# Designing an antibody Fv against an SCP2 domain-containing protein

Our target was an SCP2 domain-containing protein.

Target sequence: MNAKEKLRALVEKMNREPAHIAEEKDRVFQFDLKESGSIQVQFKDGKAYMIEEATEEPNVTLKMNDESFIKMLNDDLNTTMAFMSGKLKVDGSMGLAMKLQQLVKEYKEVS

Starting Fv, with each chain numbered sequentially: VH: DVQLQESGPSLVKPSQTLSLTCSVTGDSVSDSLWSWIRKFPGNRLEYMGYVDTDGETHYNPSLKSRISITRDTSKNQYYLDLNSVTTEDTATYYCANGSGLYWGQGTLVTVSA VL: DIVLTQSPATLSVTPGNSVSLSCRASQSVEFLLHWYQQKSHESPRLLIKAASTRASGIPSRFSGSGSGTDFTLSINSVETEDFGMYFCQQFGKKPYTFGGGTKLEIK

The predicted pose of the binder on its target:
Amino acid sequence: MNAKEKLRALVEKMNREPAHIAEEKDRVFQFDLKESGSIQVQFKDGKAYMIEEATEEPNVTLKMNDESFIKMLNDDLNTTMAFMSGKLKVDGSMGLAMKLQQLVKEYKEVS
Amino acid sequence: DVQLQESGPSLVKPSQTLSLTCSVTGDSVSDSLWSWIRKFPGNRLEYMGYVDTDGETHYNPSLKSRISITRDTSKNQYYLDLNSVTTEDTATYYCANGSGLYWGQGTLVTVSA
Amino acid sequence: DIVLTQSPATLSVTPGNSVSLSCRASQSVEFLLHWYQQKSHESPRLLIKAASTRASGIPSRFSGSGSGTDFTLSINSVETEDFGMYFCQQFGKKPYTFGGGTKLEIK
């Protein structure tokens, strides 16, 4: 699966089993992917929305290549190490980047 | 196993350019963030700057336009140039990777007439 | 620039006792703070990355805690090889900065 397909599958899973996002504050994550371009995920009222044209004002922007993004979505990327090594650039809070990593980990166990 | 080694002059005259080389083995210079840090007499450490995986550089504003960090992927090296040095630039210079896990041994550079 | 203030400047301890070293940031760096040890004539050695994670090969007697502006390095049962300088370094906001250091010495 490519980066967009992987993200779409995760967002669909989140909405199918919303327990882990039910208490998420409303916010917008932007992903600036070297190969796939900019994509957003909006959390609003306990639901997740994939926005394929970056039209919303982001709370955090994560910049990486598509390979690293796919690893992140597979819970195979250490976000802090990727930031320290330069593979991940963050505009905004690293705490939000870590929150996303935690959500990915929680949804790895959901079929 | 990643190893870093600084090389260059140990003595530089005021107003000249200090030029150092960091030779990297065990990792590709293009695959990581690489930094220069210096330690002044009296144990004060200064983060000078880095070059990232995209080849973009970030410099400490205290060094203004005097600093340049470059890399040569074919030699697996990266470099520090510090222009217009004064005696205040006397320090031990370290190269290090982005995580801070691997450091060179450090090289003392004295700026003196 | 974010100023990191380390205290105390010098800490004298008898081997076997436990100590805590403080690093205080002038503004929040979240959890983006490293702890280094540096002995005489050696390069810095990464002890704790990102506030609380021990680096590979670091003994369990070393631990880090804190977030935001207040950080602590704890050494349980200090050993003779632990004497030397300890520095904190933030990587939350450019330019990255170091603290002034704490010297750990034998009492």
């Amino acid at each position: 699966m490519n980066a967009k397909e992987k993200l779409r599958a995760l967002v669909e899973k989140m909405n199918r089993e919303p327990a882990h996002i039910a208490e998420e504050k409303d916010r917008v994550f932007q992903f600036d992917l070297k190969e796939s371009g900019s994509i957003q995920v909006q959390f609003k009222d306990g639901k997740a929305y994939m926005i394929e044209e970056a039209t919303e004002e982001p709370n955090v922007t994560l910049k990486m290549n598509d390979e690293s993004f796919i690893k992140m979505l597979n819970d195979d990327l250490n976000t802090t190490m990727a930031f320290m090594s330069g593979k991940l650039k963050v505009d905004g809070s690293m705490g939000l980047a870590m929150k996303l990593q935690q959500l990915v980990k929680e949804y790895k166990e959901v079929s | 196993d990643v190893q870093l080694q600084e090389s260059g002059p140990s003595l530089v005259k005021p107003s000249q350019t200090l030029s150092l080389t960091c030779s990297v083995t065990g990792d590709s210079v293009s695959d990581s963030l690489w930094s220069w840090i210096r330690k002044f007499p009296g144990n004060r450490l200064e983060y000078m700057g880095y070059v990232d995986t995209d080849g973009e550089t970030h410099y400490n504003p205290s060094l203004k336009s005097r600093i340049s960090i470059t890399r040569d992927t074919s030699k697996n090296q990266y470099y520090l140039d510090l222009n217009s040095v004064t005696t205040e630039d006397t320090a031990t210079y370290y190269c290090a990777n982005g995580s801070g896990l691997y450091w060179g041994q450090g090289t003392l550079v004295t700026v003196s007439a | 620039d974010i100023v990191l203030t380390q205290s105390p400047a010098t800490l004298s301890v008898t081997p076997g006792n436990s100590v805590s070293l403080s690093c205080r940031a002038s503004q929040s760096v979240e959890f983006l703070l490293h702890w280094y040890q540096q002995k005489s004539h050696e390069s810095p050695r990464l002890l704790i990355k990102a506030a609380s994670t021990r680096a590979s090969g670091i003994p369990s007697r070393f631990s880090g805690s804190g977030s935001g502006t207040d950080f602590t390095l704890s050494i349980n049962s200090v050993e003779t090889e632990d004497f030397g300088m300890y520095f904190c370094q933030q990587f939350g906001k450019k330019p990255y900065t170091f603290g002034g250091g704490t010297k750990l010495e034998i009492k």

Every structure and binding effect here was computed rather than measured, and could be mistaken.

## VH L33→H

The predicted effect of our first swap, VH L33→H, was severely detrimental. In CDR-H1, leucine had shared a backbone hydrogen bond with target S85. Histidine has the same backbone, yet the mutant could not be placed reliably, so the cause was unclear. The starting Fv remained our working design.

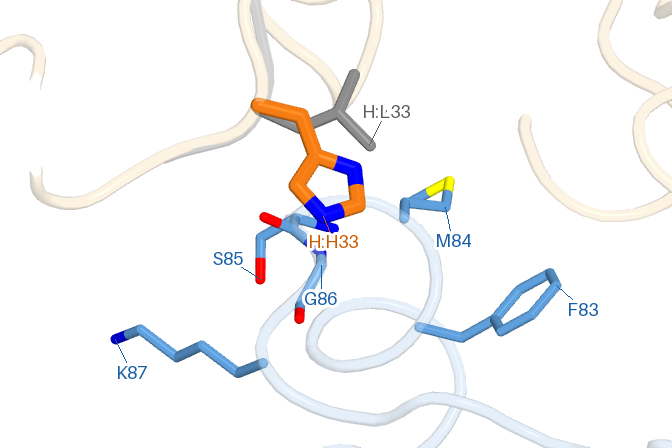
VH L33→H overlaid on the earlier pose near target M84, S85 and G86, with old side chains gray, new ones orange and target residues blue. Only one of the repeated predictions is pictured each time, with dashes for its possible hydrogen bonds; the text follows the consensus of the predictions, so the two can differ.

## VH L33→R and T53→A

Judged against the working design, the mutant with VH L33→R and T53→A had a firmer predicted hold. Arginine kept the backbone bond and also packed against target S85, perhaps using its long, flexible stem. In CDR-H2, threonine had grazed target S85 and G86, while alanine made no lasting contact. We couldn't divide the credit, and both swaps went forward.

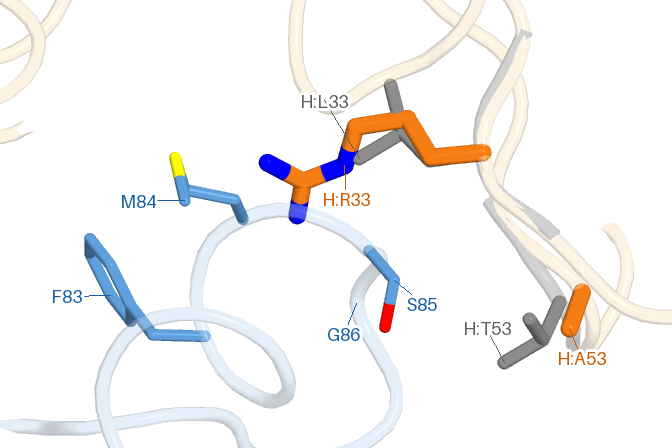
VH L33→R and T53→A beside target S85 and G86.

## VH R33→Y, VH G98→L and VL F91→M

Combining VH R33→Y, VH G98→L and VL F91→M gave a much weaker predicted binder. All three original residues had touched the target's F83–S85 stretch, VH G98 only faintly. Crowding or loss of the phenylalanine ring might have hurt, but no dependable pose emerged to tell us.

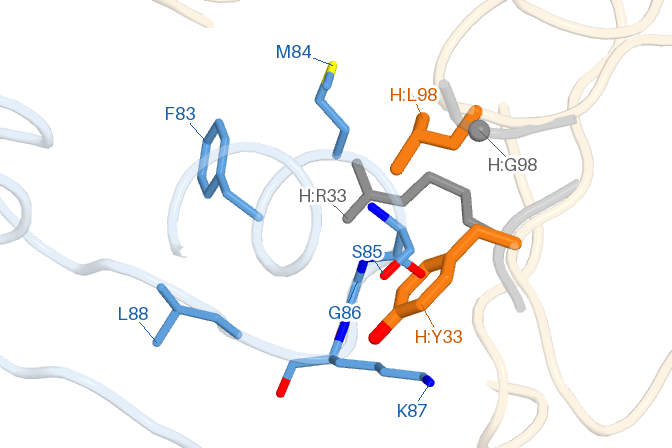
VH R33→Y and G98→L overlaid on the earlier pose near target M84 and S85.

## VH W34→S, G98→A and S99→T

So, VH W34→S, G98→A and S99→T versus the working design: the mutant was predicted to bind tighter. In CDR-H3, serine had only brushed target M81 and M84, whereas threonine packed against M84 and hydrogen-bonded to its backbone. VH A98 lightly touched target M84 and S85, and neither residue at VH 34 made steady contact. Threonine was a plausible contributor, though never tested alone. We kept all three.

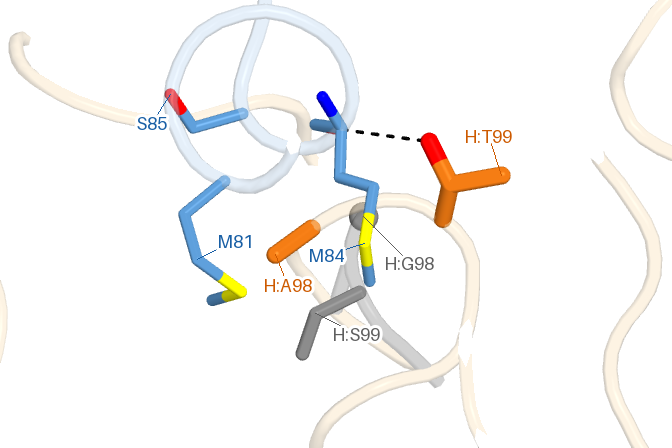
VH S99→T and G98→A beside target M81, M84 and S85.

## VL F31→W and L32→W

Together, VL F31→W and L32→W were strongly detrimental to predicted binding. In CDR-L1, phenylalanine had rested on target M94 and M98, and leucine on target F83 and M94. Two tryptophans may have overfilled this hydrophobic patch, although the mutant's pose was too uncertain to show that.

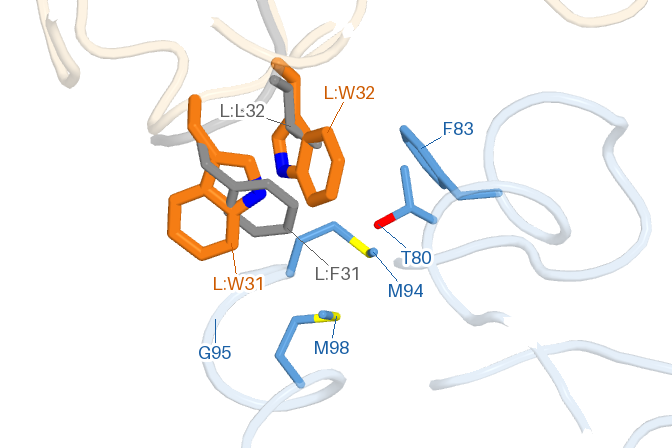
VL L32→W and F31→W near target F83, M94 and M98.

## VH T99→P

With VH T99→P, the predicted hold was firmer than the working design's. Proline gave up threonine's hydrogen bonds to target M84 but packed across M81, M84 and S85. Its nonpolar ring probably suited these methionines and may have stiffened the loop.

Elsewhere, VH D31 gained packing and a salt bridge with target K87, VH R33 traded its backbone bond with target S85 for a bond to M84's backbone, and VL K49 left target M81. This became our working design.

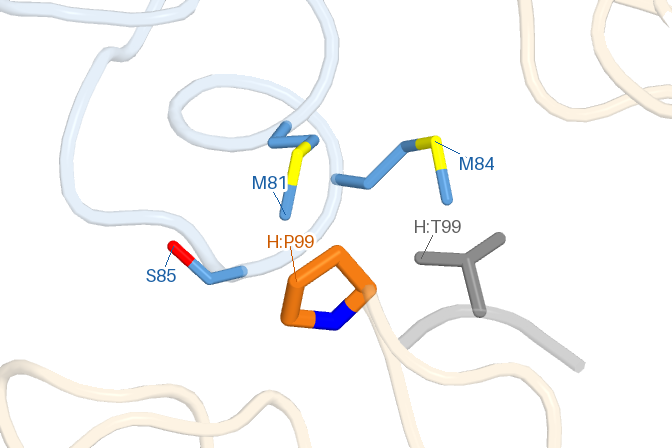
VH T99→P near target M81, M84 and S85, with the old binder overlaid on the new pose.

## VL H34→K

The VL H34→K mutant was a far weaker predicted binder. Lysine packed against target M84, which histidine had only skimmed. But VH R33 lost its bond to that residue, VH A53 its packing on target S85, and VH D54 its salt bridge to target K34. A long, charged side chain here may have unsettled the neighboring heavy chain.

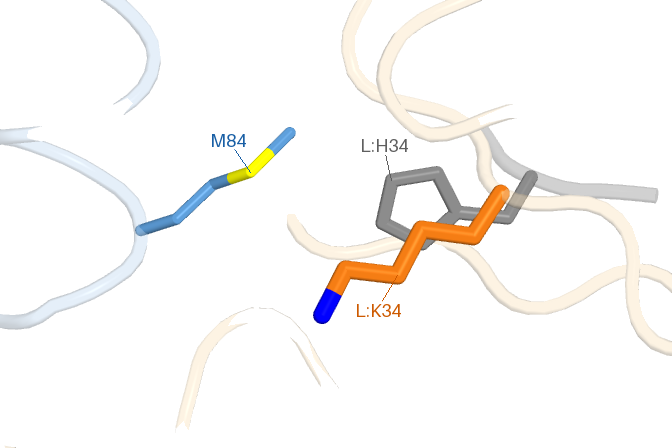
VL H34→K beside target M84.

## VH A98→N, VH P99→V and VL H34→V

Next came VH A98→N, VH P99→V and VL H34→V, predicted to bind much more weakly. Asparagine added target S85 to alanine's M84 contact, but VH V99 kept only M84 of proline's three partners, and VL V34 made no steady contact. VH R33 also slipped off target M84, regaining its S85 backbone bond. Poorer coverage of the methionines was one possible explanation.

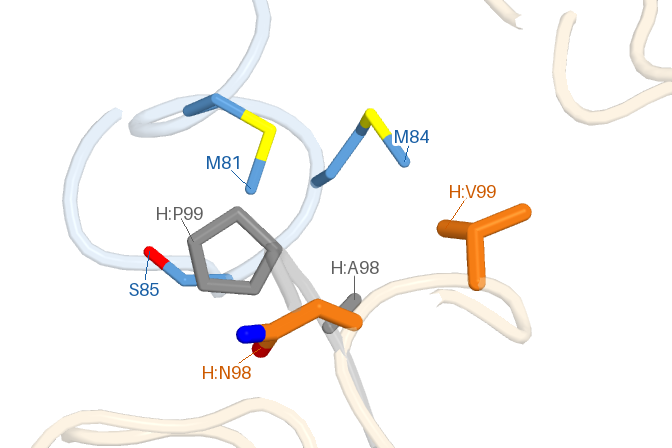
VH P99→V and A98→N near target M81, M84 and S85, with the old binder overlaid on the new pose.

## VL E30→T and F31→H

The predicted effect of VL E30→T with F31→H was highly unfavorable. Glutamate had hydrogen-bonded to target S93 and the backbone of M94 and G95; the shorter threonine merely grazed the latter two. Histidine kept target M98 and bonded to T80, but lost M94. That new bond apparently couldn't cover the losses.

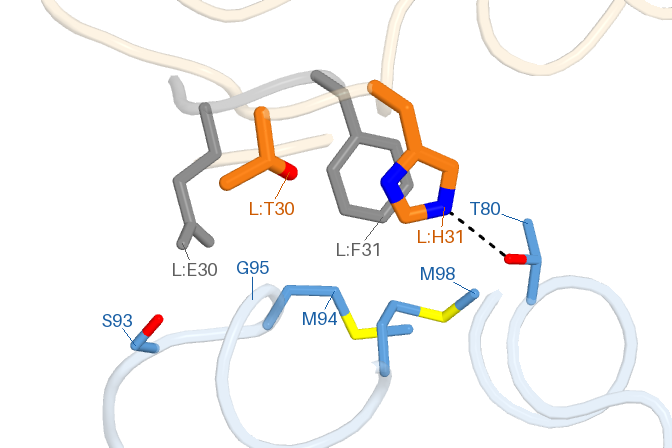
VL F31→H and E30→T near target T80, S93, M94, G95 and M98.

## VH S32→T, VH A53→T and VL F91→R

Against the working design, VH S32→T, VH A53→T and VL F91→R left a far looser predicted hold. VH S32 had only brushed target S85, but VH A53 by now shared a backbone bond with it and packed against S85 and K87. VL F91, in CDR-L3, had covered target F83 and M84, an unlikely home for arginine's charge. Without a trustworthy pose, we couldn't assign blame.

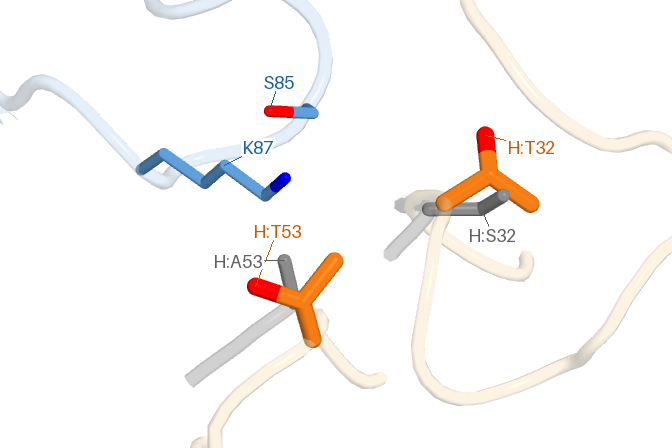
VH A53→T and S32→T overlaid on the earlier pose near target S85 and K87.

## VH D31→E and VL L32→F

VH D31→E with VL L32→F made a much weaker predicted binder. Glutamate retained the packing and salt bridge with target K87, and phenylalanine still met target F83 and M94. VH A53 lost packing on target S85, and VL E30 on S93, but these small changes hardly explained so large a drop.

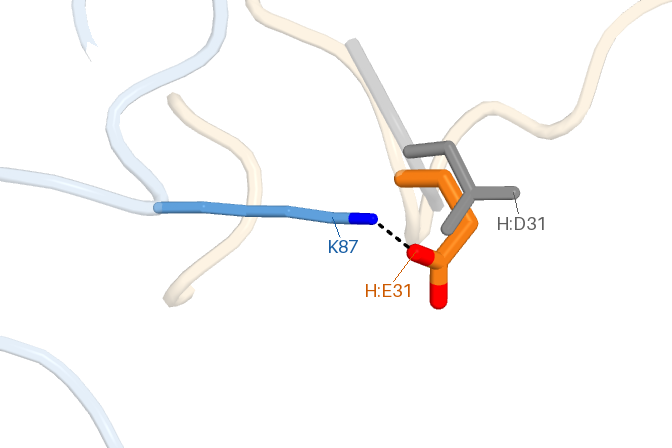
VH D31→E beside target K87.

## VH R33→Q, A53→F and A98→G

So, VH R33→Q, A53→F and A98→G versus the working design: far weaker predicted binding. Arginine and both alanines had lain against target M84, S85 or K87. Phenylalanine may have been too large, and glycine left no side chain for packing, but we had no reliable pose to check.

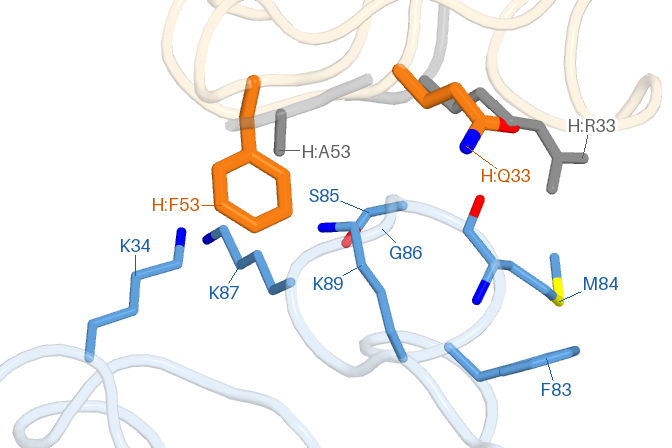
VH A53→F and R33→Q overlaid on the earlier pose near target M84, S85 and K87.

## VH P99→Y

The modelled effect of VH P99→Y was sharply detrimental. Tyrosine reached target F83 and kept M84, but abandoned M81 and S85, while VH D31 stopped packing against target K87. The site seemed to prefer proline's compact ring to a large aromatic one.

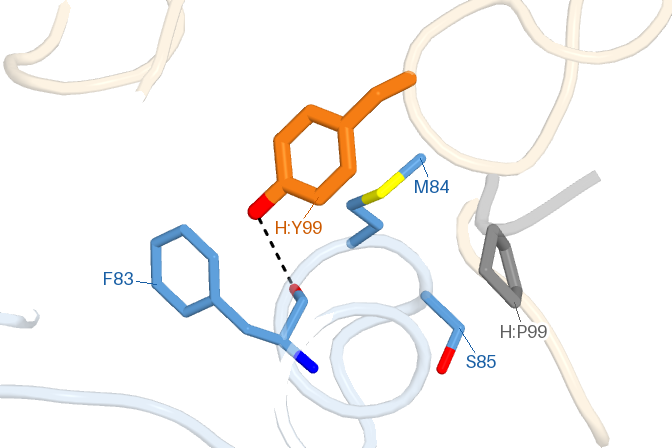
VH P99→Y near target F83, M84 and S85, with the old binder overlaid on the new pose.

## VH D52→E

VH D52→E greatly loosened the predicted hold. In CDR-H2, aspartate had packed against target G86 and formed a salt bridge with K89; glutamate only packed against K89. VH D31 also lost target K87, and VH A53 its packing on S85. The charge was unchanged, so length probably mattered.

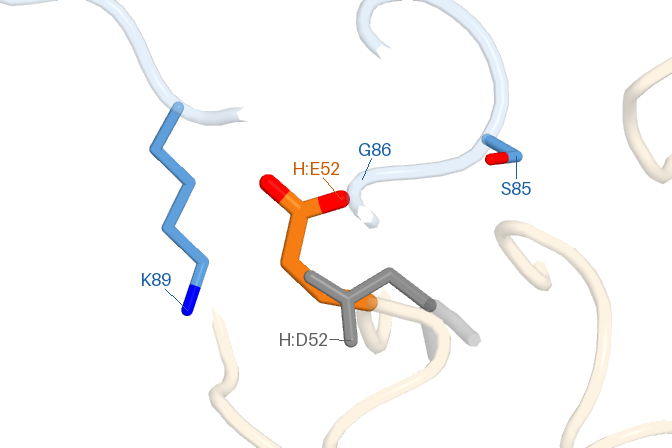
VH D52→E near target S85, G86 and K89.

## VL E30→Q

The VL E30→Q mutant was a weaker predicted binder than the working design. Of glutamate's contacts with target S93, M94 and G95, glutamine kept only the bond to M94's backbone. A carboxylate likely accepted this cluster of hydrogen bonds better than a neutral amide.

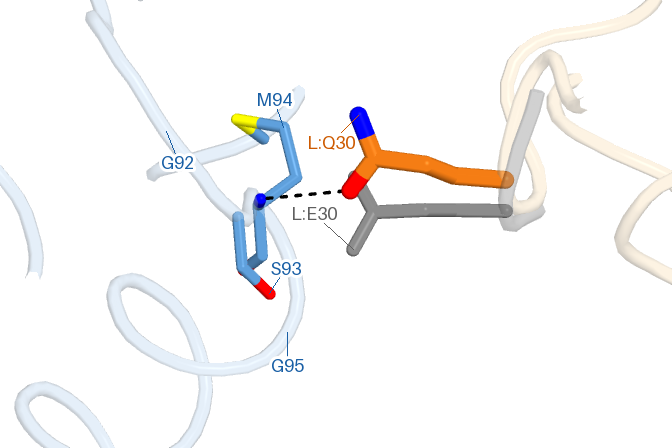
VL E30→Q near target S93, M94 and G95.

## VH D52→L

As for VH D52→L, it was predicted to bind far more weakly. Leucine still touched target G86 but could form no salt bridge with K89, and VH D31 and A53 suffered the same losses as with glutamate. Together, the two swaps suggested a need for both negative charge and short reach.

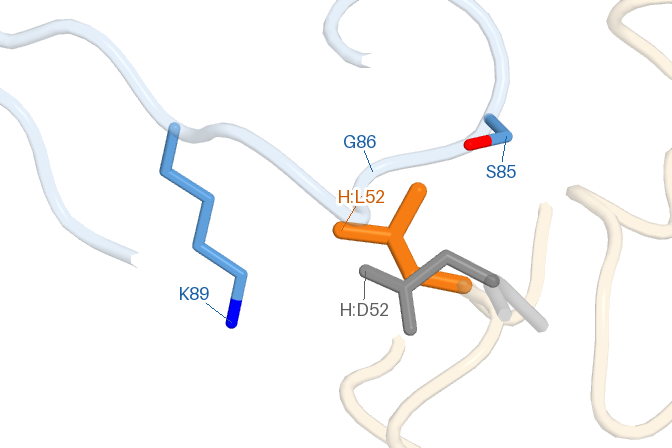
VH D52→L near target S85, G86 and K89.

## What this target wants

The best design was the VH T99→P mutant, predicted to bind far better than the start, in a confidently modelled pose. Overall it carried VH L33→R, W34→S, T53→A, G98→A and S99→P, with VL unchanged.

Final Fv: VH: DVQLQESGPSLVKPSQTLSLTCSVTGDSVSDSRSSWIRKFPGNRLEYMGYVDADGETHYNPSLKSRISITRDTSKNQYYLDLNSVTTEDTATYYCANAPGLYWGQGTLVTVSA VL: DIVLTQSPATLSVTPGNSVSLSCRASQSVEFLLHWYQQKSHESPRLLIKAASTRASGIPSRFSGSGSGTDFTLSINSVETEDFGMYFCQQFGKKPYTFGGGTKLEIK

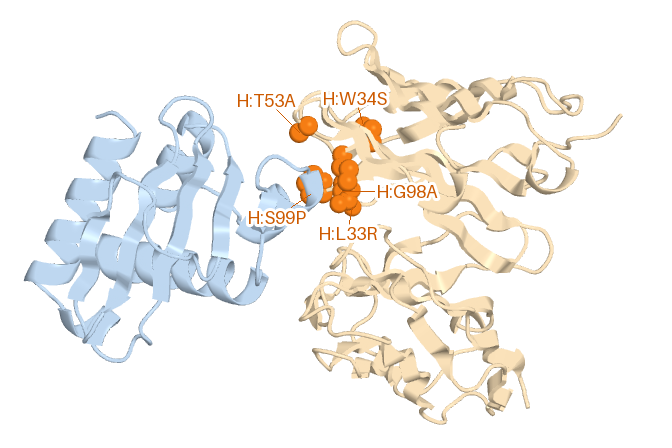
The final complex, with target pale blue, binder pale orange and side chains differing from the start as orange spheres.

The predictions favored close packing around target M81–S85: proline at VH 99, arginine at VH 33, and small alanines at VH 53 and 98. VL F31, L32 and F91 covered the hydrophobic surface of target F83, M84, M94 and M98. Several of these preferences rested only on combined swaps.

They also favored acids facing the target's lysines: VH D31 at K87, VH D52 and E56 at K89, and VH D54 at K34 and K89, though D54 and E56 were never varied. VL 30 did best as glutamate, bonding to target S93–G95.

They disfavored lengthening or neutralizing VH D52, neutralizing VL E30, and placing histidine at VH 33, tyrosine at VH 99, lysine at VL 34 or paired tryptophans at VL 31 and 32.